The target is a DUF1652 domain-containing protein from an unclassified Pseudomonas.

Target sequence: MFLSALELRNIIESSFLPKRCQCTLSPELSMTVKVYADSQTDNLDLFVTGIDASGLNGCREINELVAQLRTRQHQPHPMDFQPQPRMSKAL

Starting nanobody, numbered sequentially along the chain: QVQLVESGGGLVQAGGSLRLSCAASGSLFRFFTMGWYRQAPGKQRELVAAIGSLGRTTYADSVKGRFTLSRDNAKNTVYLQMNSLKPEDTAVYYCNVLGSGDYWGQGTQVTVSS

Predicted starting complex, target first:
Amino acid sequence: MFLSALELRNIIESSFLPKRCQCTLSPELSMTVKVYADSQTDNLDLFVTGIDASGLNGCREINELVAQLRTRQHQPHPMDFQPQPRMSKAL
Amino acid sequence: QVQLVESGGGLVQAGGSLRLSCAASGSLFRFFTMGWYRQAPGKQRELVAAIGSLGRTTYADSVKGRFTLSRDNAKNTVYLQMNSLKPEDTAVYYCNVLGSGDYWGQGTQVTVSS
């Protein structure tokens, strides 16, 4: 049985309960996962973009993705933001 | 969040070849669509080639038949083989996760002399 975009998003988002999770897919099947630190703010515990949803063809792949996302969510506080690299002559 | 390091650039004569490498950190690499971008002076950054998690490649029309993108998930690395190089390929080349926004590394300079 092939998963719909809605079913895939629901599985990913449910995997992070009780934390709020927003999973979005682009028309090109590029997935973004946001996990919020709590229900009251927009502070993020996890923000990952660029996941190729076309490769998530079964429960094993989805479970492995969730496991890796959870690992990243719980890593020690790295610098969450780095200065944007300077690009082009204008900078 | 993902650290990406580009390498392999340099100076080469027209008609020559270079192989760029992009080493990634982190366990999510195999799930990403990876892309090579380039930016020439005074121009906007453009996508050159992309490779999906299952290895499907796409190329900009300007490089089709000359550039080949591959990935090695065991080494968390993507490679861009650039053949038949032209002066208009001169640019800083960047690797990134497709759709990741404005997070970019230093890139690697490719200069093609006539």
């Amino acid at each position: 049985m092939f998963l719909s975009a809605l079913e895939l998003r629901n599985i990913i988002e449910s995997s992070f309960l009780p934390k709020r999770c927003q999973c979005t897919l682009s028309p090109e099947l590029s997935m973004t996962v946001k996990v919020y630190a709590d229900s009251q703010t927009d502070n993020l515990d996890l923000f990952v973009t660029g996941i190729d949803a076309s490769g998530l063809n079964g429960c094993r792949e989805i479970n492995e993705l969730v496991a890796q996302l959870r690992t990243r969510q719980h890593q020690p506080h790295p610098m969450d933001f780095q200065p944007q690299p300077r690009m082009s002559k204008a900078l | 969040q993902v650290q990406l390091v580009e390498s392999g650039g340099g100076l080469v004569q027209a008609g020559g070849s270079l192989r760029l490498s992009c080493a990634a950190s982190g366990s999510l690499f195999r799930f990403f669509t990876m892309g090579w971008y380039r930016q020439a002076p005074g121009k906007q950054r453009e996508l050159v080639a992309a490779i999906g998690s299952l290895g499907r490649t796409t190329y900009a029309d300007s490089v089709k038949g000359r550039f080949t993108l591959s990935r090695d998930n065991a080494k968390n690395t993507v490679y861009l083989q650039m053949n038949s190089l032209k002066p208009e390929d001169t640019a800083v080349y960047y690797c990134n996760v497709l759709g990741s926004g404005d997070y970019w590394g230093q890139g690697t300079q490719v200069t093609v002399s006539s």

Every structure and outcome here comes from computation, and none has been measured in an experiment.

Trial 1 is R30K, in the nanobody's CDR1, and we'd expect binding on par with the starting design's. R30 forms a salt bridge with E64 on a target helix, and lysine does the same. Both offer a positive charge on a long, flexible arm, which seems to make them interchangeable here. The starting design remains our incumbent, the best so far.

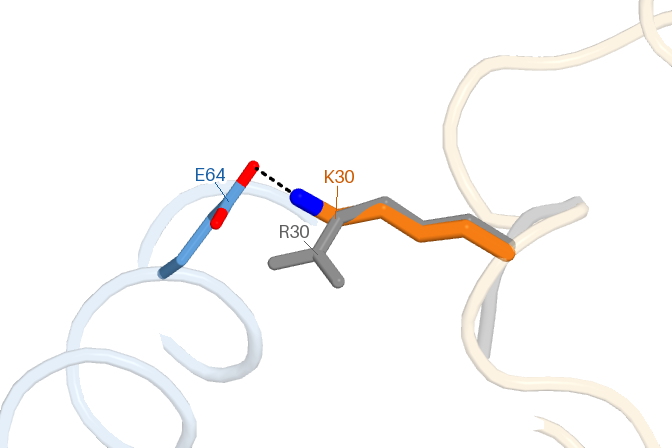
R30K beside target E64, with the old side chain in gray, the new one in orange and target residues in blue. Only one of the repeated predictions is pictured each time, with dashes for its possible hydrogen bonds; the text counts only contacts that most of the models share.

Trial 2 combines F32V, S53K and S100T, which on this prediction would weaken binding. In the incumbent, F32 lies against the target's strand residues V48, G50 and I51, S53 in CDR2 hydrogen-bonds to target D52, and S100 in CDR3 grazes target T49. The variant has no reliable pose. Lysine might seem a natural partner for aspartate, yet it may be too long for serine's place. We can't separate the three substitutions, and none is kept.

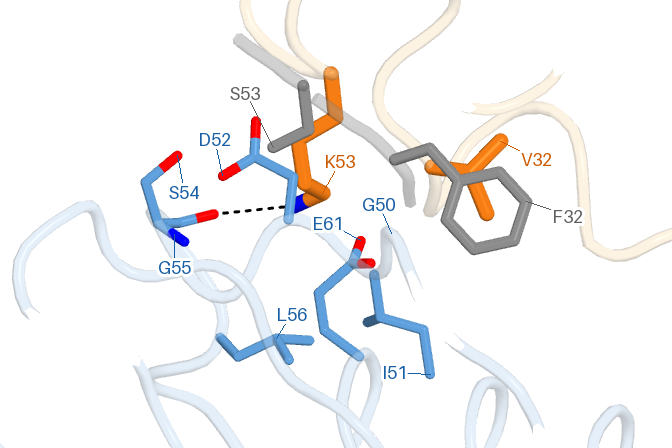
F32V and S53K, with target G50, I51, D52 and their neighbors.

Trial 3 brings S27W, predicted to be probably looser than the incumbent. The small hydroxyl of S27 hydrogen-bonds to Q68 on the target helix. Tryptophan removes that hydroxyl and adds a rigid double ring that may be hard to accommodate, though the modelled pose is too uncertain to tell. Serine stays.

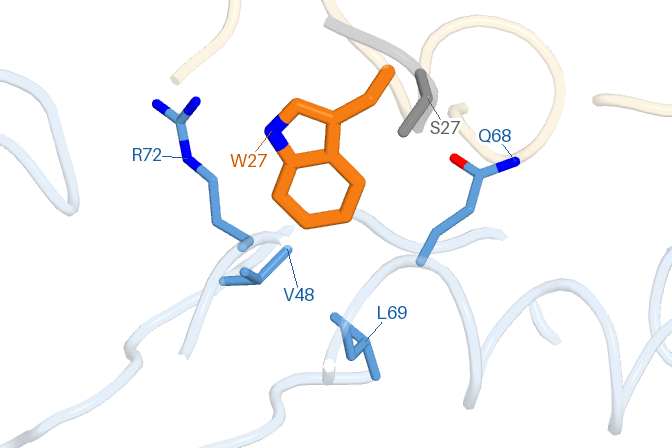
S27W, with target V48, Q68, L69 and R72.

For trial 4, consider L28W, which is predicted to worsen binding sharply. L28 nestles among the target's V48, Q68 and L69, where strand meets helix. With tryptophan, no convincing complex emerges. I'd infer that this largely hydrophobic niche fits leucine and has little room to spare, so L28 remains.

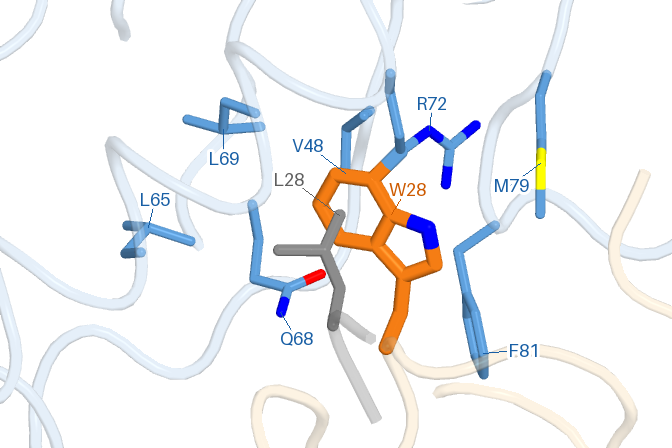
L28W, with target residues including V48, L65, Q68 and L69.

Trial 5 is F32I, and in silico the affinity improves over the incumbent's. Isoleucine keeps the contacts with target G50 and I51, gives up V48, and the pose shifts. Why would touching less help? Perhaps a compact, branched side chain lets the nanobody settle better against the strand, since its V97 now reaches target T49 and F81 as well. This variant becomes the incumbent.

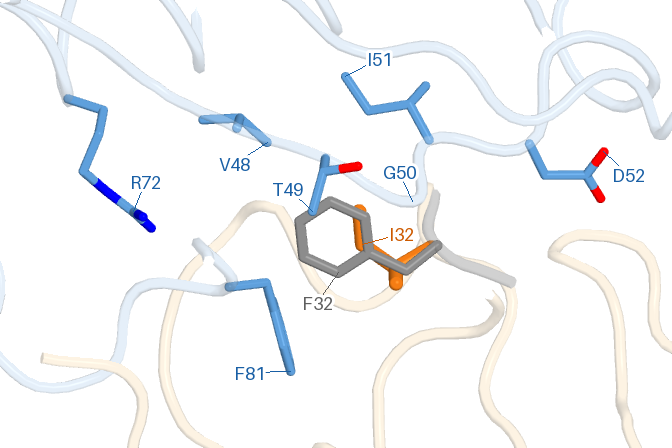
F32I, with the target strand from V48 to D52, plus R72 and F81.

For trial 6, the F29W variant, we'd expect weaker binding than the incumbent's. Neither ring makes a lasting contact with the target, so contacts don't explain the result. The pose does shift, and the larger ring may disturb the shape of CDR1. We keep F29.

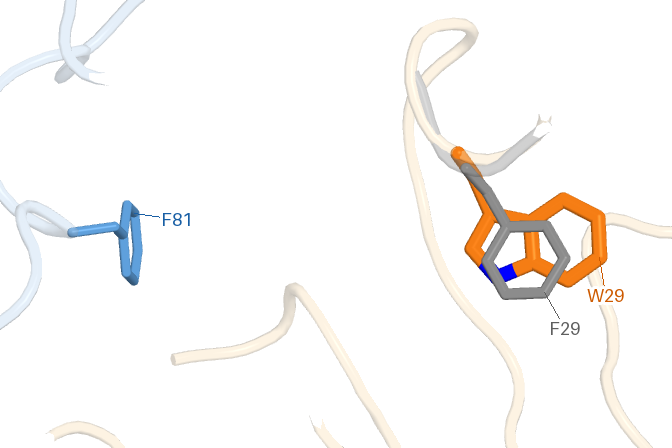
F29W, with target F81.

Trial 7 tests V97I, which on this prediction would make binding essentially no different. V97, in CDR3, touches the target's T49, G50 and F81. Isoleucine, longer by one carbon, holds only F81 in a shifted pose. The site apparently tolerates either branched hydrophobe, and valine stays.

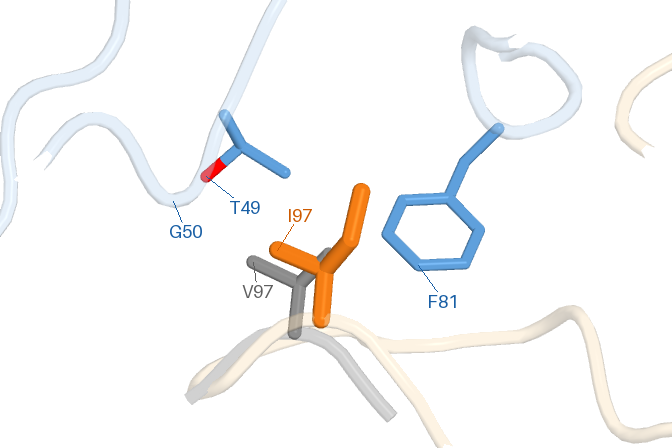
V97I, with target T49, G50 and F81.

Trial 8 groups R30H, F31I and L54Y, predicted to be probably far looser than the incumbent. R30 supplied the salt bridge to target E64, which a shorter, mostly neutral histidine would struggle to replace. F31 rested on the target's L56, E64 and L65 while bonding backbone to backbone with D52, and L54 covered target G55. With no dependable pose, we can't apportion the damage, and all three are dropped.

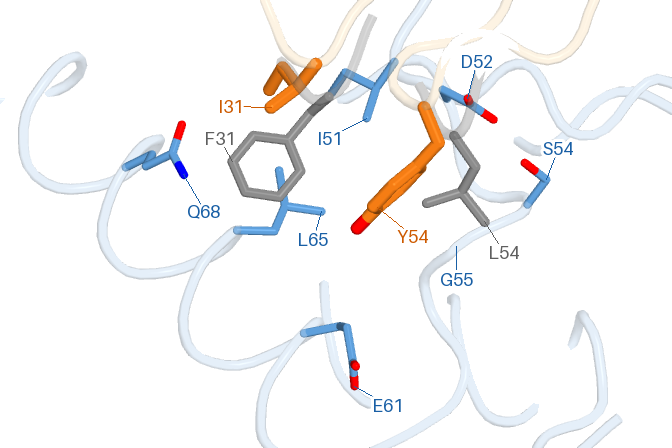
F31I and L54Y, with target residues including D52, G55 and L65.

In trial 9, consider R30F, G101L and Y103E, which together are predicted to worsen binding greatly. Phenylalanine cannot form the salt bridge of R30 with target E64. G101 and Y103 had no persistent target contacts, but replacing a flexible glycine and an aromatic residue could reshape CDR3. The pose is unresolved, so these remain guesses, and the incumbent stands.

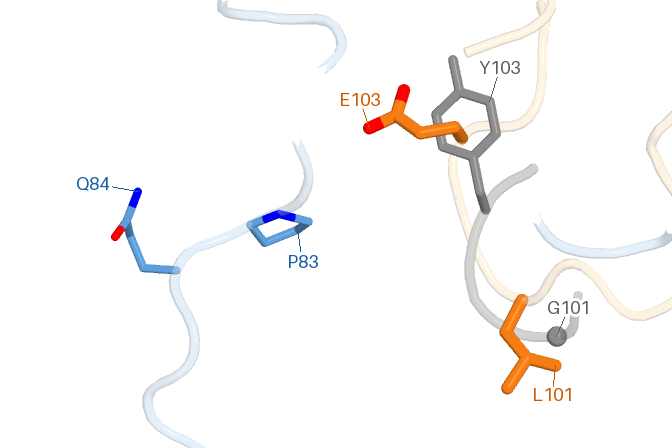
Y103E and G101L, with target P83 and Q84.

Trial 10 is G52N, in CDR2, and in silico the affinity declines relative to the incumbent's. The nanobody's glycine only brushes the target's D52. Asparagine brushes D52 and S54 without gaining a hydrogen bond. It may add polar bulk where there is little use for it, and we keep glycine.

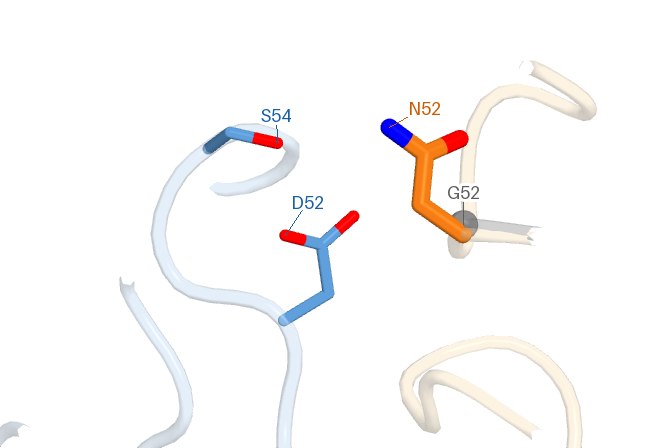
G52N, with target D52 and S54.

Trial 11 combines S27R, G101M and D102Y, and we'd expect binding about level with the incumbent's. Arginine trades serine's hydrogen bond to target Q68 for packing against it, and the neighboring L28 gains target R72. Position 101 still has no stable contact, and position 102 loses its faint touch on target Q84. The substitutions may be individually neutral or may cancel, and none is carried forward.

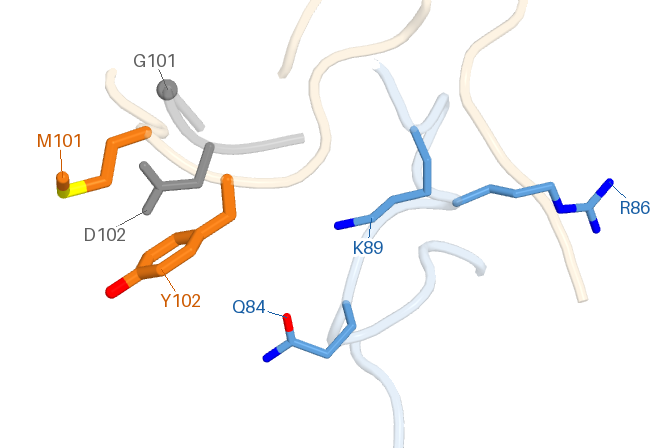
D102Y and G101M, with target Q84, R86 and K89.

Trial 12 is F31L alone, which on this prediction would make binding much weaker. F31 spans the target's loop residue L56 and helix residues E64 and L65, with its backbone bonded to D52. The leucine variant cannot be placed with confidence. Hydrophobicity alone seems insufficient, and the broad, flat ring probably fills this space and steadies the backbone pairing. F31 stays.

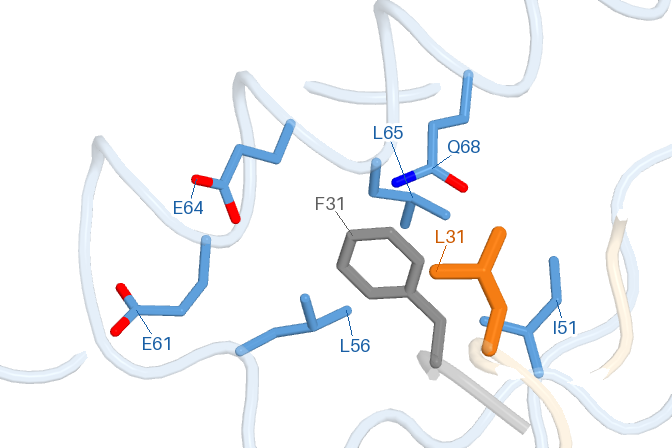
F31L, with target residues including L56, E64 and L65.

Trial 13 brings R30N, T33G and L54F, predicted to be probably much looser than the incumbent. Asparagine lacks the charge R30 offered target E64. T33 bonded through its backbone to target G50, and glycine, though capable of that bond, may leave the segment too floppy. Phenylalanine also enlarges the side chain over target G55. No trustworthy pose tells us which matters, and we keep none.

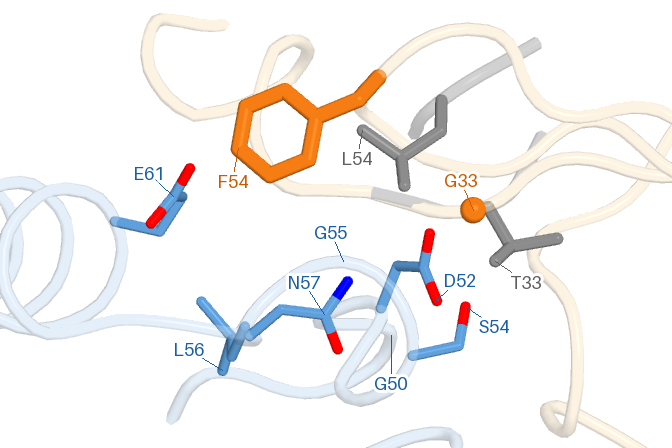
L54F and T33G, with target residues including G50, D52 and G55.

For trial 14, consider S100Y, which is predicted to improve binding. Serine had no consistent contact in the incumbent, whereas tyrosine reaches the target strand and lies against F47 and T49. The nanobody's Q1 also gains a backbone hydrogen bond with target P78. The ring plausibly helps by covering surface that serine left unused, and this is our new incumbent.

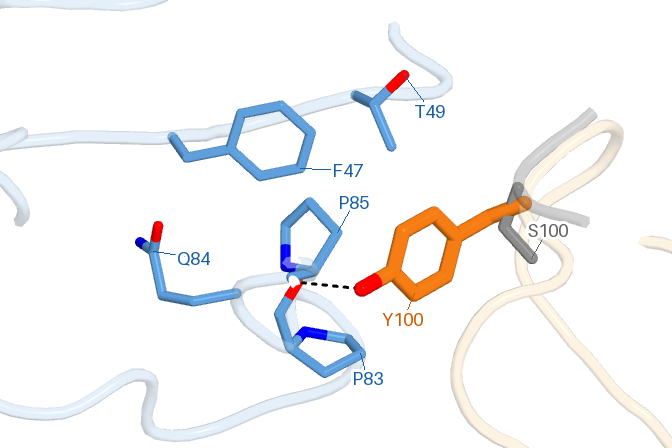
S100Y, with target F47, T49 and P83 to P85.

Trial 15 joins G26Y, L28T and I32S, and in silico the affinity falls far below the incumbent's. G26 scarcely met target M79, but L28 sat against the target's V48, Q68 and L69, and I32 against G50, I51 and F81. No credible pose remains. Making both hydrophobic anchors small and polar is a likely cause, although the tyrosine could contribute. The incumbent holds.

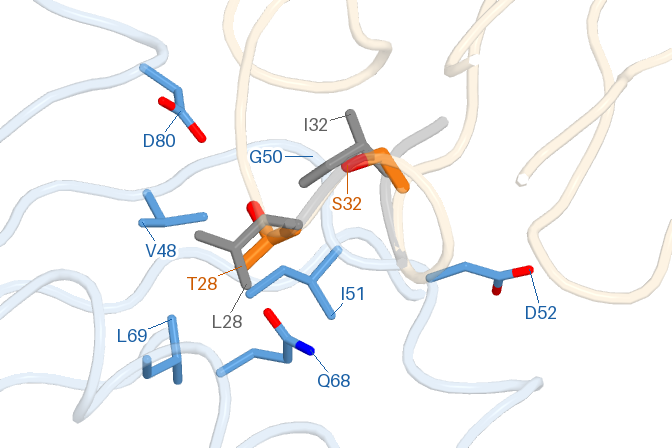
L28T and I32S, with target residues including V48, I51, Q68 and L69.

For trial 16, the reversion I32F, we'd expect binding far weaker than the incumbent's. Phenylalanine regains target V48 but loses F81. Elsewhere, the nanobody's Q1 loses its bond to target P78, V2 leaves target D80, and V97 leaves target T49. The larger ring seems to compromise the fit well beyond its own neighborhood, so isoleucine stays.

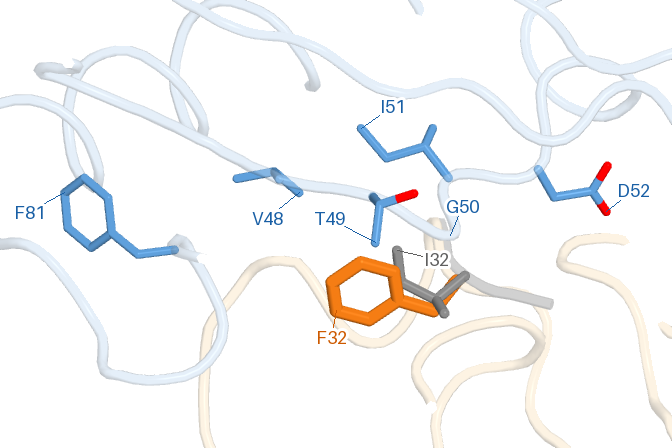
I32F, with target V48 to D52 and F81.

Trial 17 combines R30E, S53N and D102Y, which on this prediction would weaken binding considerably. Glutamate puts a negative charge where R30 paired with the negative target E64. Asparagine replaces the serine hydroxyl beside target D52, while D102 had only skimmed target P85. Repulsion is a reasonable suspect, but the pose is uncertain and no substitution is isolated. All are discarded.

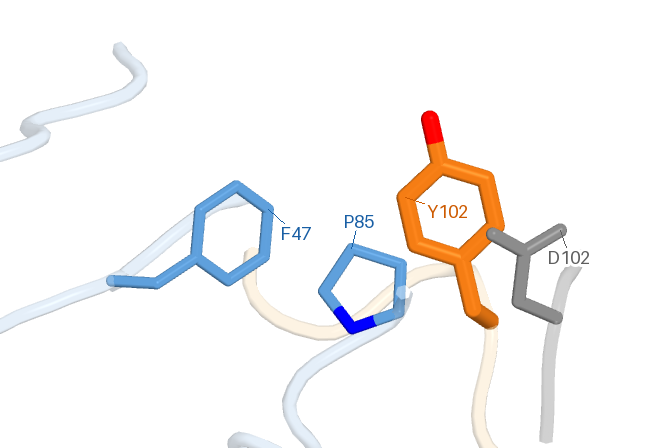
D102Y, with the variant laid onto the earlier design's pose, beside target F47 and P85.

Trial 18 brings S27R, L98K and G101D, predicted to be probably far tighter than the incumbent. R27 packs against target Q68 where serine hydrogen-bonded. K98, like leucine, only grazes target G50, and D101 finds no lasting partner. Both the Q1 bond to target P78 and the R30 salt bridge to target E64 disappear, so that bridge looks dispensable here. The contacts don't explain the gain, and S27R appeared in a neutral combination in trial 11. We carry all three forward as the new incumbent, crediting none individually.

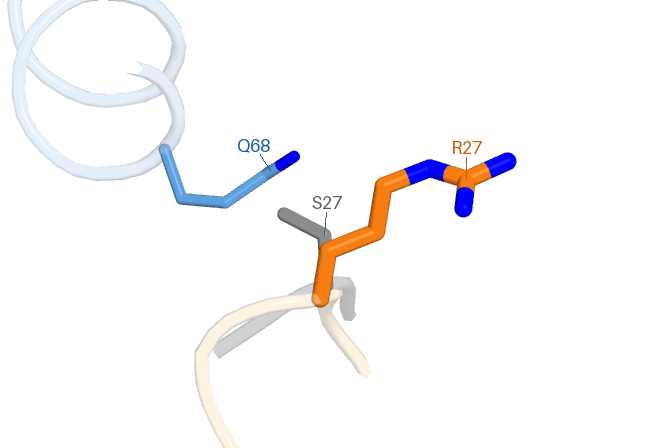
S27R, with target Q68.

In trial 19, consider I32F on this new background, where it is predicted to worsen binding markedly. Phenylalanine keeps the target's G50, I51 and F81 and adds V48, and R30 even recovers its salt bridge with target E64. But the pose shifts, and V97 again loses target T49. How the nanobody sits against the strand seems to matter more than added contacts, and we keep isoleucine.

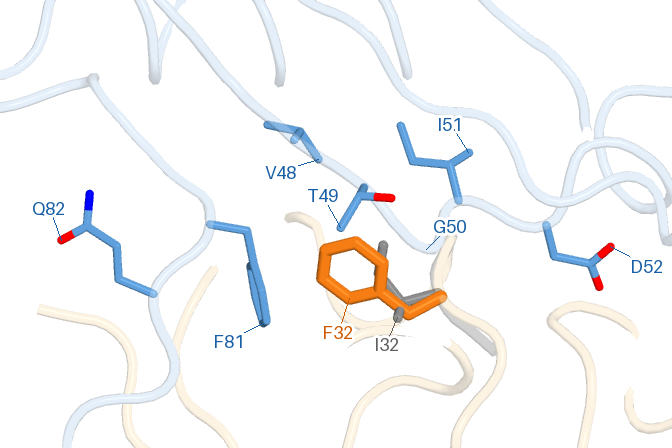
I32F, with target V48 to D52, F81 and Q82.

The best design overall is the one from trial 18, carrying S27R, F32I, L98K, S100Y and G101D. It has a confidently modelled interface and is predicted to bind far better than the starting nanobody.

Final sequence: QVQLVESGGGLVQAGGSLRLSCAASGRLFRFITMGWYRQAPGKQRELVAAIGSLGRTTYADSVKGRFTLSRDNAKNTVYLQMNSLKPEDTAVYYCNVKGYDDYWGQGTQVTVSS

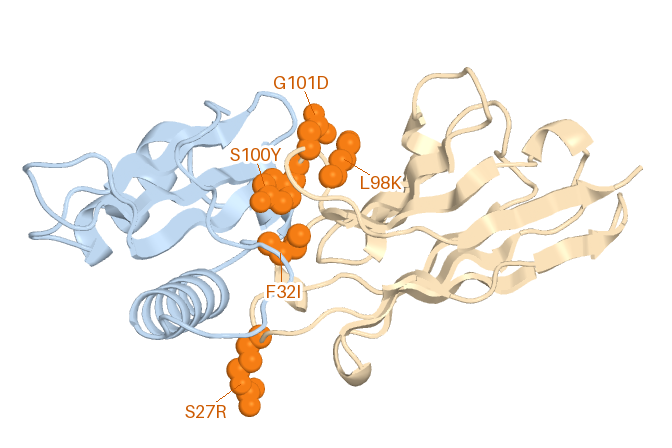
The whole final complex, with the target in pale blue, the nanobody in pale orange and side chains that differ from the start as orange spheres.

So what does this target want from a binder? The predictions favor a CDR1 that pairs with the target strand, with the backbones of F31 and T33 bonding to target D52 and G50. Around that pairing, they favor leucine at 28 between strand and helix, phenylalanine at 31 against target L56, E64 and L65, and a compact isoleucine at 32 against target G50, I51 and F81.

In CDR3, they favor tyrosine at 100, which covers target F47 and T49 and, in the final model, hydrogen-bonds to the backbone of P83. Position 97 accepts valine or isoleucine, joining the framework's L4 and A24 around target F81. In CDR2, the favored design retains glycine at 52, serine at 53 bonded to target D52, and leucine at 54 over target G55. R27, K98 and D101 are supported only as a set. Arginine or lysine at 30 is the cautious choice, since other replacements were tried only in combinations that fared poorly.

The predictions argue against tryptophan at 27, 28 or 29, leucine at 31, phenylalanine at 32 and asparagine at 52. They favor matching the size and shape of each side chain to its site, adding a ring where there is open surface to cover.